# Mutating an antibody against the exodeoxyribonuclease VII small subunit

The target is the exodeoxyribonuclease VII small subunit from an Actinomycetes bacterium.

Target sequence: MTRREQHMADVGSWEVATKELDEIVEYLEGPDVNVDDLITKLQRGAEIIEALEARLTATKAKVEEIAPRVDRGDE

Starting Fv, with heavy chain (HC) and light chain (LC) each numbered sequentially: VH: EVQLVESGGGLVQPGGSLRLSCAASGLYFVLAIWSWVRQAPGKGLEWVSVFIPGGSTNNADSVKGRFTISRDNSKNTLYLQMNSLRAEDTAVYYCARELFGRGMNVWGQGTTVTVSS VL: DIQMTQSPSSLSASVGDRVTITCRASQSIGNALNWYQQKPGKAPKLLIYAASNLQSGVPSRFSGSGSGTDFTLTISSLQPEDFAIYYCQESDFFRLTRTFGPGTKVDIK

In silico complex, binder last:
Amino acid sequence: MTRREQHMADVGSWEVATKELDEIVEYLEGPDVNVDDLITKLQRGAEIIEALEARLTATKAKVEEIAPRVDRGDE
Amino acid sequence: EVQLVESGGGLVQPGGSLRLSCAASGLYFVLAIWSWVRQAPGKGLEWVSVFIPGGSTNNADSVKGRFTISRDNSKNTLYLQMNSLRAEDTAVYYCARELFGRGMNVWGQGTTVTVSS
Amino acid sequence: DIQMTQSPSSLSASVGDRVTITCRASQSIGNALNWYQQKPGKAPKLLIYAASNLQSGVPSRFSGSGSGTDFTLTISSLQPEDFAIYYCQESDFFRLTRTFGPGTKVDIK
Repeated sequence: MTRREQHMADVGSWEVATKELDEIVEYLEGPDVNVDDLITKLQRGAEIIEALEARLTATKAKVEEIAPRVDRGDE
Repeated sequence: EVQLVESGGGLVQPGGSLRLSCAASGLYFVLAIWSWVRQAPGKGLEWVSVFIPGGSTNNADSVKGRFTISRDNSKNTLYLQMNSLRAEDTAVYYCARELFGRGMNVWGQGTTVTVSS
Repeated sequence: DIQMTQSPSSLSASVGDRVTITCRASQSIGNALNWYQQKPGKAPKLLIYAASNLQSGVPSRFSGSGSGTDFTLTISSLQPEDFAIYYCQESDFFRLTRTFGPGTKVDIK
């Protein structure tokens, strides 16, 4: 569960993860942010953003893999 | 992918002012820690200013009282207002994005500021 | 403010050499220390964050260690593309500082 690839399971679907990020943004833009919650929310936000960016990178790599291999005639 | 594009550099006389912009792509602009980092010709990296989620900022002692970092969330744009410019402020200015605890992993290509008579 | 120093200021090495660069903070920063690589005309590139974590896409020959005031970047087997300047950087969230070390130039021997 500490590996980066497992963070996608920890953050749920794209829709669930982005909803959580939207809630963190709303909290941070609100009037009553305390220091302990700020740190926790920033840490959680960073985890989610890293997981989503890793997912986008993996998706780009998969698309590039499929496109060239279709042209090669691989098994 | 997050991309950063700095603009607003140029030639300015000592005592003058300039505002740098950093246009950021991506959706969660407000959750990142933003910095300006400069590099004088032939010199090392010098941190200039930071803006954190929640709106707190800080400047390096060398620019304190002269430079102001700010953020426009509606435009996903970071600014550096530079006043009372000096020859030693001549540098390439980078903006950089950092996620909490993860270092500055996204950098722009830099914009050049030259302060000369 | 935190003062950052690096040693050596420059070094010459051959492809295949083990290279070690040290960074020292004037006061304890826990593990809040990052390492960057910069090549001429390019923006810096993050290598290591939080003292020892390898950034995605960075080759495993790079590693970081240390905590408190003393930190080390190691390149286990130097490659031709590793000739660059290396910077350490503290990232103190509560003091809101991001001070860089002076850099270490790694040249081909």

All structures and outcomes described here are computational predictions, untested by experiment.

## 1. HC Ile33 and LC Phe94

The first design mutates HC isoleucine 33 to phenylalanine and LC phenylalanine 94 to leucine. Ile33 has no stable target contact, while Phe94 rests against target Ile39. The design is predicted to bind better than the starting antibody, and both mutations are kept. HC Phe33 reaches target Leu42, whereas LC Leu94 only grazes target Val35. The added hydrophobic contact may help, but the two effects cannot be separated.

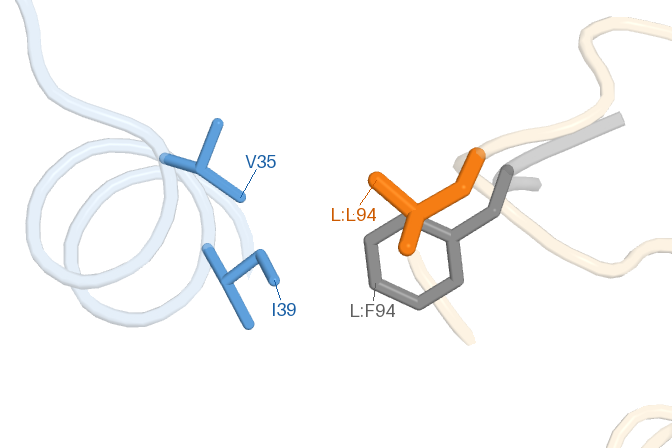
LC phenylalanine 94 (gray) to leucine (orange), with target Val35 and Ile39 (blue). Each close-up shows one of several predicted models, with close polar atoms joined by dashes; some don't hold up in repeat predictions, and the text doesn't count them.

## 2. HC Pro53 and Arg97

HC proline 53, which touches target Leu42, changes to serine, and HC arginine 97, which forms a salt bridge with target Glu53, also changes to serine. The modelled interaction gets much weaker than in design 1. Ser53 merely brushes target Leu28, Leu38 and Leu42, and Ser97 has no lasting partner. Lost packing and charge pairing probably outweigh a new hydrogen bond from HC Asn73 to target Glu29.

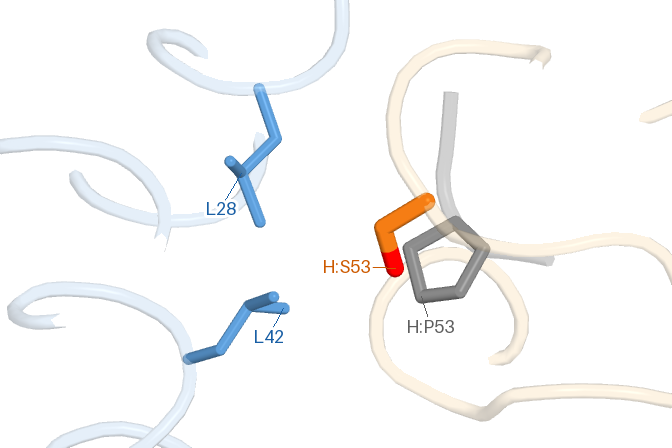
HC proline 53 to serine, with target Leu28 and Leu42.

## 3. HC Tyr28 and Leu31

This design mutates HC tyrosine 28 to serine and HC leucine 31 to proline. Tyr28 hydrogen-bonds to the target's Asp22 and Thr18 backbone and lies against its Leu21, Val25 and Ile49; Leu31 meets target Ile24, Val25 and Ile49. The pair is predicted to impair binding relative to design 1. Pro31 keeps the leucine's partners and adds target Leu21, but Ser28 makes no consistent contact, suggesting that the missing tyrosine is the main cost.

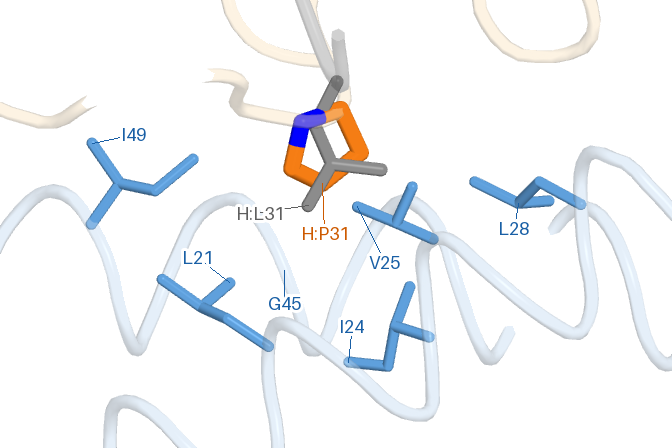
HC leucine 31 to proline, with target Leu21, Ile24, Val25 and Ile49.

## 4. HC Phe100 and LC Phe93

The mutations are HC phenylalanine 100 to glycine and LC phenylalanine 93 to tyrosine. Both original rings cover target Ile39 and Leu42, with Phe100 also reaching target Gln43 and Phe93 target Leu38. The design is predicted to bind far worse than design 1. It cannot be placed reliably on the target, so its contacts are unknown. Removing one ring and adding a hydroxyl to the other plausibly spoils a shared hydrophobic patch.

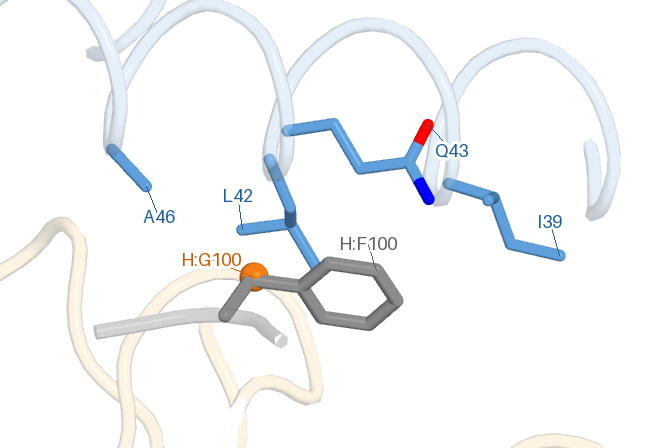
HC phenylalanine 100 to glycine, with target Ile39, Leu42, Gln43 and Ala46.

## 5. HC Tyr28 and Arg97

HC tyrosine 28, hydrogen-bonded to target Thr18 and Asp22, changes to histidine, and HC arginine 97, paired with target Glu53, changes to glutamine. Compared with design 1, the modelled interaction gets far weaker. His28 retains only target Ile49, and Gln97 finds no stable partner. The smaller ring apparently cannot span the tyrosine's site, and a neutral amide cannot form the salt bridge.

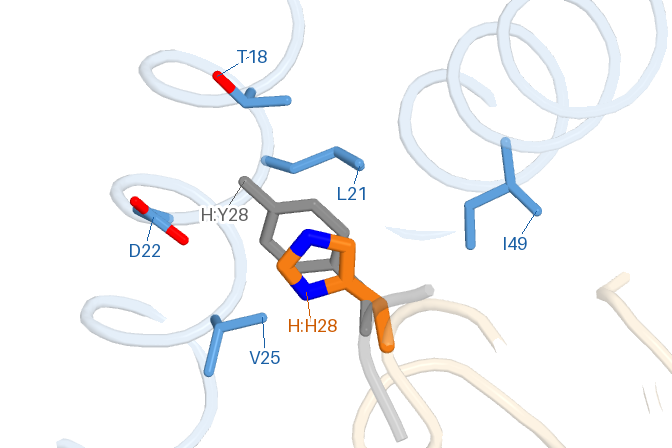
HC tyrosine 28 to histidine, with target Thr18, Leu21, Asp22, Val25 and Ile49.

## 6. HC Val30 and LC Leu96

This design mutates HC valine 30 to glutamine and LC leucine 96 to glycine. Val30 touches target Val25, while Leu96 has no persistent target contact. It is predicted to bind better than design 1 and becomes the best design so far. Gln30 still meets target Val25, and Gly96 gains no partner. HC Tyr28 loses target Ile49, and HC Phe33 loses target Leu42. These contacts do not explain the gain.

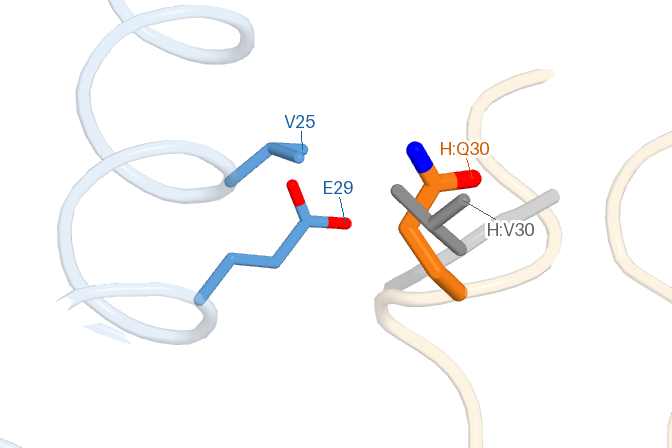
HC valine 30 to glutamine, with target Val25 and Glu29.

## 7. HC Leu99 and LC Ser52

HC leucine 99, seated against target Ala46 and Ile49, changes to valine, and LC serine 52, which lacks a stable target contact, changes to glycine. The mutations are predicted to impair binding severely relative to design 6. The antibody shifts, bringing Val99 against target Leu21, Asp22 and Val25, while Gly52 stays unengaged. The shorter, β-branched valine may fit the original site poorly.

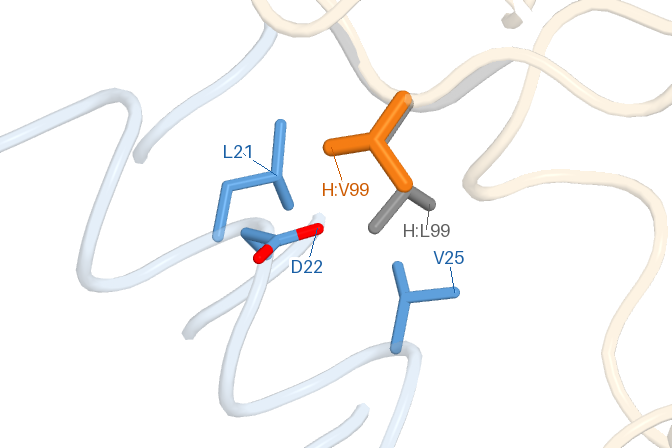
HC leucine 99 to valine, with target Leu21, Asp22 and Val25 and the earlier binder superimposed on the new pose.

## 8. HC Tyr28 and Leu31

The mutations are HC tyrosine 28 to glycine and HC leucine 31 to isoleucine. In design 6, Tyr28 engages target Thr18, Leu21, Asp22 and Val25, and Leu31 contacts target Ile24, Val25, Leu28 and Ile49. The modelled interaction gets much weaker. Gly28 only skims target Ile49, while Ile31 trades target Ile24 for Gly45. Losing the tyrosine's ring and hydrogen bonds is the likelier cause.

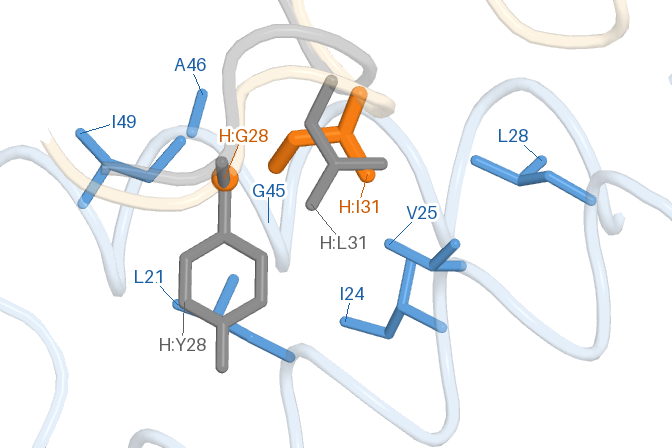
HC leucine 31 to isoleucine and tyrosine 28 to glycine, with target Leu21, Ile24, Val25, Leu28, Gly45 and Ile49.

## 9. HC Leu99 and LC Ser52

Here HC leucine 99, the partner of target Ala46 and Ile49, changes to isoleucine, and the unengaged LC serine 52 changes to phenylalanine. The result is predicted to bind far worse than design 6. The antibody again moves, placing Ile99 on target Leu21 and Val25, and Phe52 makes no lasting contact. Since isoleucine matches leucine in size, side-chain shape may matter here.

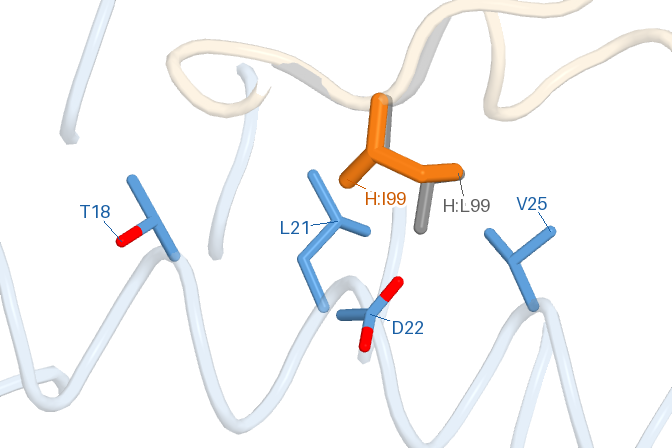
HC leucine 99 to isoleucine, with target Thr18, Leu21, Asp22 and Val25 and the earlier binder superimposed on the new pose.

## 10. HC Leu99 and LC Phe93

This design combines HC leucine 99 to valine with LC phenylalanine 93 to isoleucine. Leu99 contacts target Ala46 and Ile49, and Phe93 covers target Leu38, Ile39 and Leu42. Against design 6, the modelled interaction gets far weaker. In a rearranged complex, Val99 meets target Leu21, Asp22 and Val25, and Ile93 reaches target Leu56. Valine relocates just as in design 7, which implicates this shared mutation without isolating it.

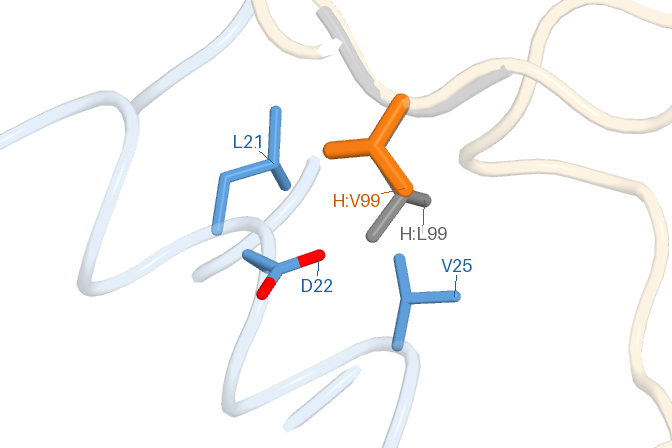
HC leucine 99 to valine, with target Leu21, Asp22 and Val25 and the earlier binder superimposed on the new pose.

## 11. HC Tyr28 and Phe100

HC tyrosine 28 changes to threonine and HC phenylalanine 100 to arginine. The tyrosine engages target Thr18, Leu21, Asp22 and Val25, and the phenylalanine target Ile39, Leu42 and Gln43. The design is predicted to bind much worse than design 6. No reliable bound arrangement emerges, perhaps because two aromatic anchors disappear and a charge is introduced opposite a largely nonpolar surface.

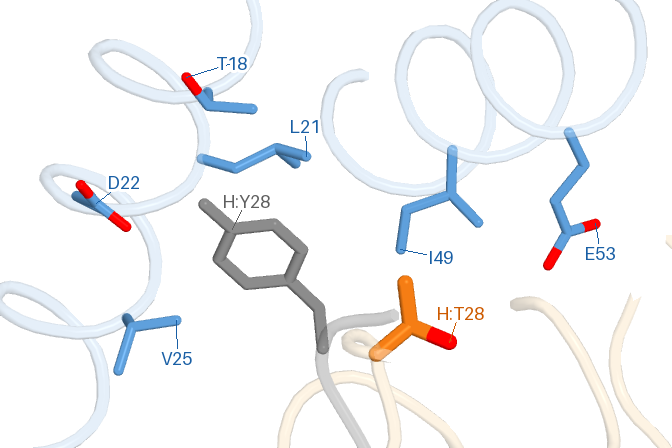
HC tyrosine 28 to threonine, overlaid on the earlier design's pose, with target Thr18, Leu21, Asp22 and Val25.

## 12. HC Tyr28 and Arg97

The mutations are HC tyrosine 28 to arginine and HC arginine 97 to tyrosine. Tyr28 hydrogen-bonds to target Thr18 and Asp22, and Arg97 pairs with target Glu53. The exchange is predicted to impair binding greatly relative to design 6. On the target, Arg28 keeps the Thr18 hydrogen bond and Leu21 contact and forms a salt bridge with Asp22, but loses Val25. Tyr97 scarcely reaches target Ile49 and Glu53. The new salt bridge seems not to compensate for the lost one and the reduced packing.

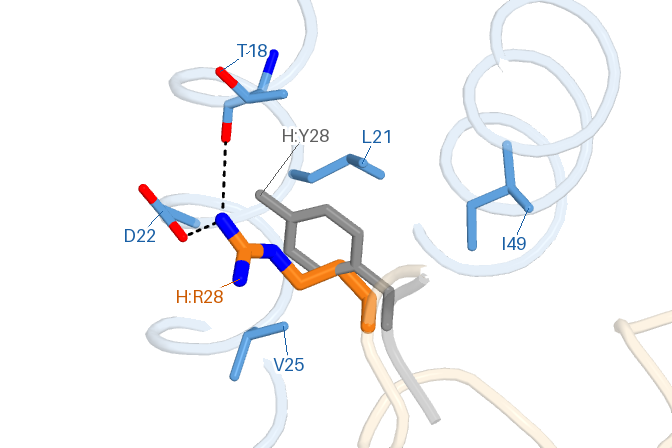
HC tyrosine 28 to arginine, with target Thr18, Leu21, Asp22 and Val25.

## 13. HC Tyr28 and Leu99

HC tyrosine 28, bonded to target Thr18 and Asp22, changes to phenylalanine, and HC leucine 99, against target Ala46 and Ile49, changes to isoleucine. The modelled interaction gets much weaker than in design 6. Phe28 contacts target Leu21, Ile49 and Leu52 but forms neither hydrogen bond. Ile99 keeps the leucine's partners, so isoleucine does not always displace the antibody. The missing hydroxyl is a plausible cause, although a poorer fit at HC position 99 may contribute.

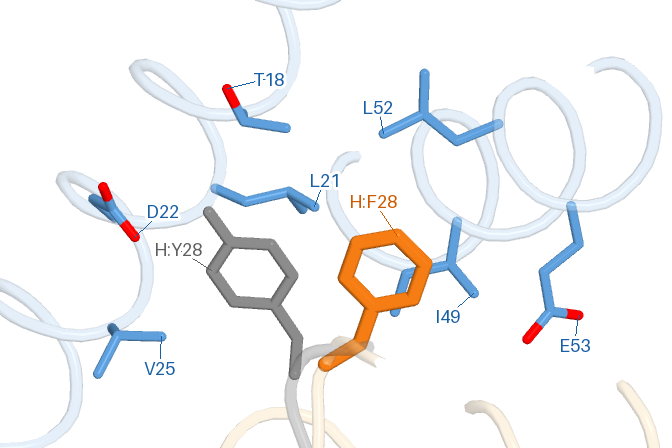
HC tyrosine 28 to phenylalanine, with target Thr18, Leu21, Asp22, Ile49 and Leu52.

## 14. HC Tyr28 and Leu31

This design mutates HC tyrosine 28 to glutamine and HC leucine 31 to tryptophan. Tyr28 spans target Thr18, Leu21, Asp22 and Val25, while Leu31 sits among target Ile24, Val25, Leu28 and Ile49. It is predicted to bind far worse than design 6. Its placement is too uncertain to assign contacts. Tryptophan may overfill the leucine's site, while glutamine lacks the tyrosine's flat packing surface.

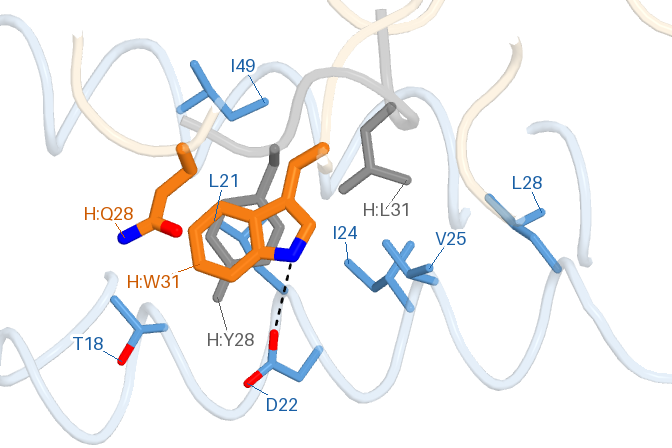
HC leucine 31 to tryptophan and tyrosine 28 to glutamine, with target Thr18, Leu21, Asp22, Ile24, Val25, Leu28 and Ile49.

## 15. HC Gln30 and Pro53

HC glutamine 30, touching target Val25, changes to leucine, and HC proline 53, touching target Leu42, changes to methionine. Together they are predicted to impair binding severely relative to design 6. Leu30 only grazes target Val25 and Glu29, yet Met53 contacts target Leu28 and Leu42, and HC Phe33 regains target Leu42. The contacts leave so large a decline unexplained.

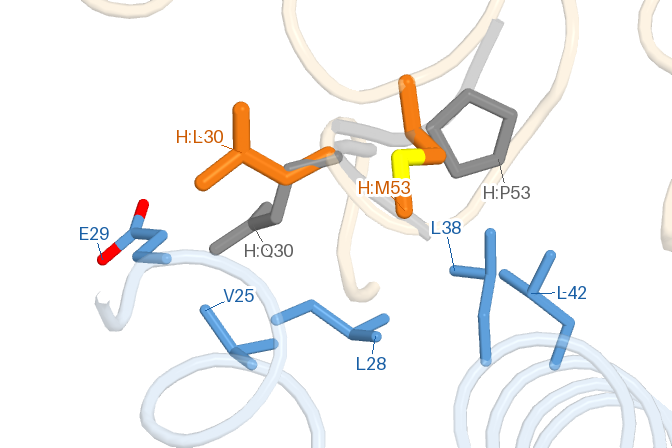
HC proline 53 to methionine and glutamine 30 to leucine, with target Val25, Leu28, Glu29, Leu38 and Leu42.

## The resulting antibody

Design 6 is the best overall. It carries HC isoleucine 33 to phenylalanine, HC valine 30 to glutamine, LC phenylalanine 94 to leucine and LC leucine 96 to glycine. It is predicted to bind far better than the starting antibody, and its interface is modelled with moderate confidence.

Final sequence: VH: EVQLVESGGGLVQPGGSLRLSCAASGLYFQLAFWSWVRQAPGKGLEWVSVFIPGGSTNNADSVKGRFTISRDNSKNTLYLQMNSLRAEDTAVYYCARELFGRGMNVWGQGTTVTVSS VL: DIQMTQSPSSLSASVGDRVTITCRASQSIGNALNWYQQKPGKAPKLLIYAASNLQSGVPSRFSGSGSGTDFTLTISSLQPEDFAIYYCQESDFLRGTRTFGPGTKVDIK

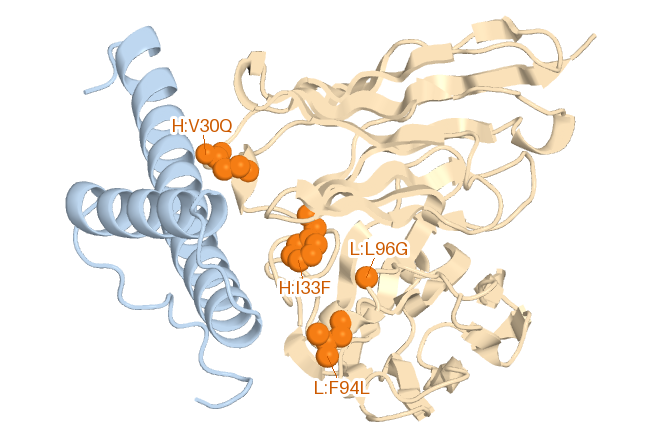
The final complex, with the target pale blue, the binder pale orange and side chains that differ from the start as orange spheres.

## What the target wants from a binder

The predictions favor hydrophobic coverage of the target's helices, flanked by specific polar contacts. Because mutations come in pairs, each positional preference is an inference.

HC position 28 favors tyrosine, which combines packing against target Leu21 and Val25 with hydrogen bonds to target Thr18 and Asp22. Leucines suit HC positions 31 and 99, around target Ile49. Phenylalanines at HC 100 and LC 93 cover target Ile39 and Leu42, with compact HC Pro53 alongside. HC Arg97 supplies a positive charge for target Glu53, as HC Arg102, never varied, does for target Glu50.

The predictions disfavor removing these rings or the tyrosine hydroxyl, neutralizing HC Arg97, and placing β-branched residues at HC 99. Extra hydrophobic contact alone does not ensure a predicted gain. The favored designs leave the central side chains intact and change peripheral ones.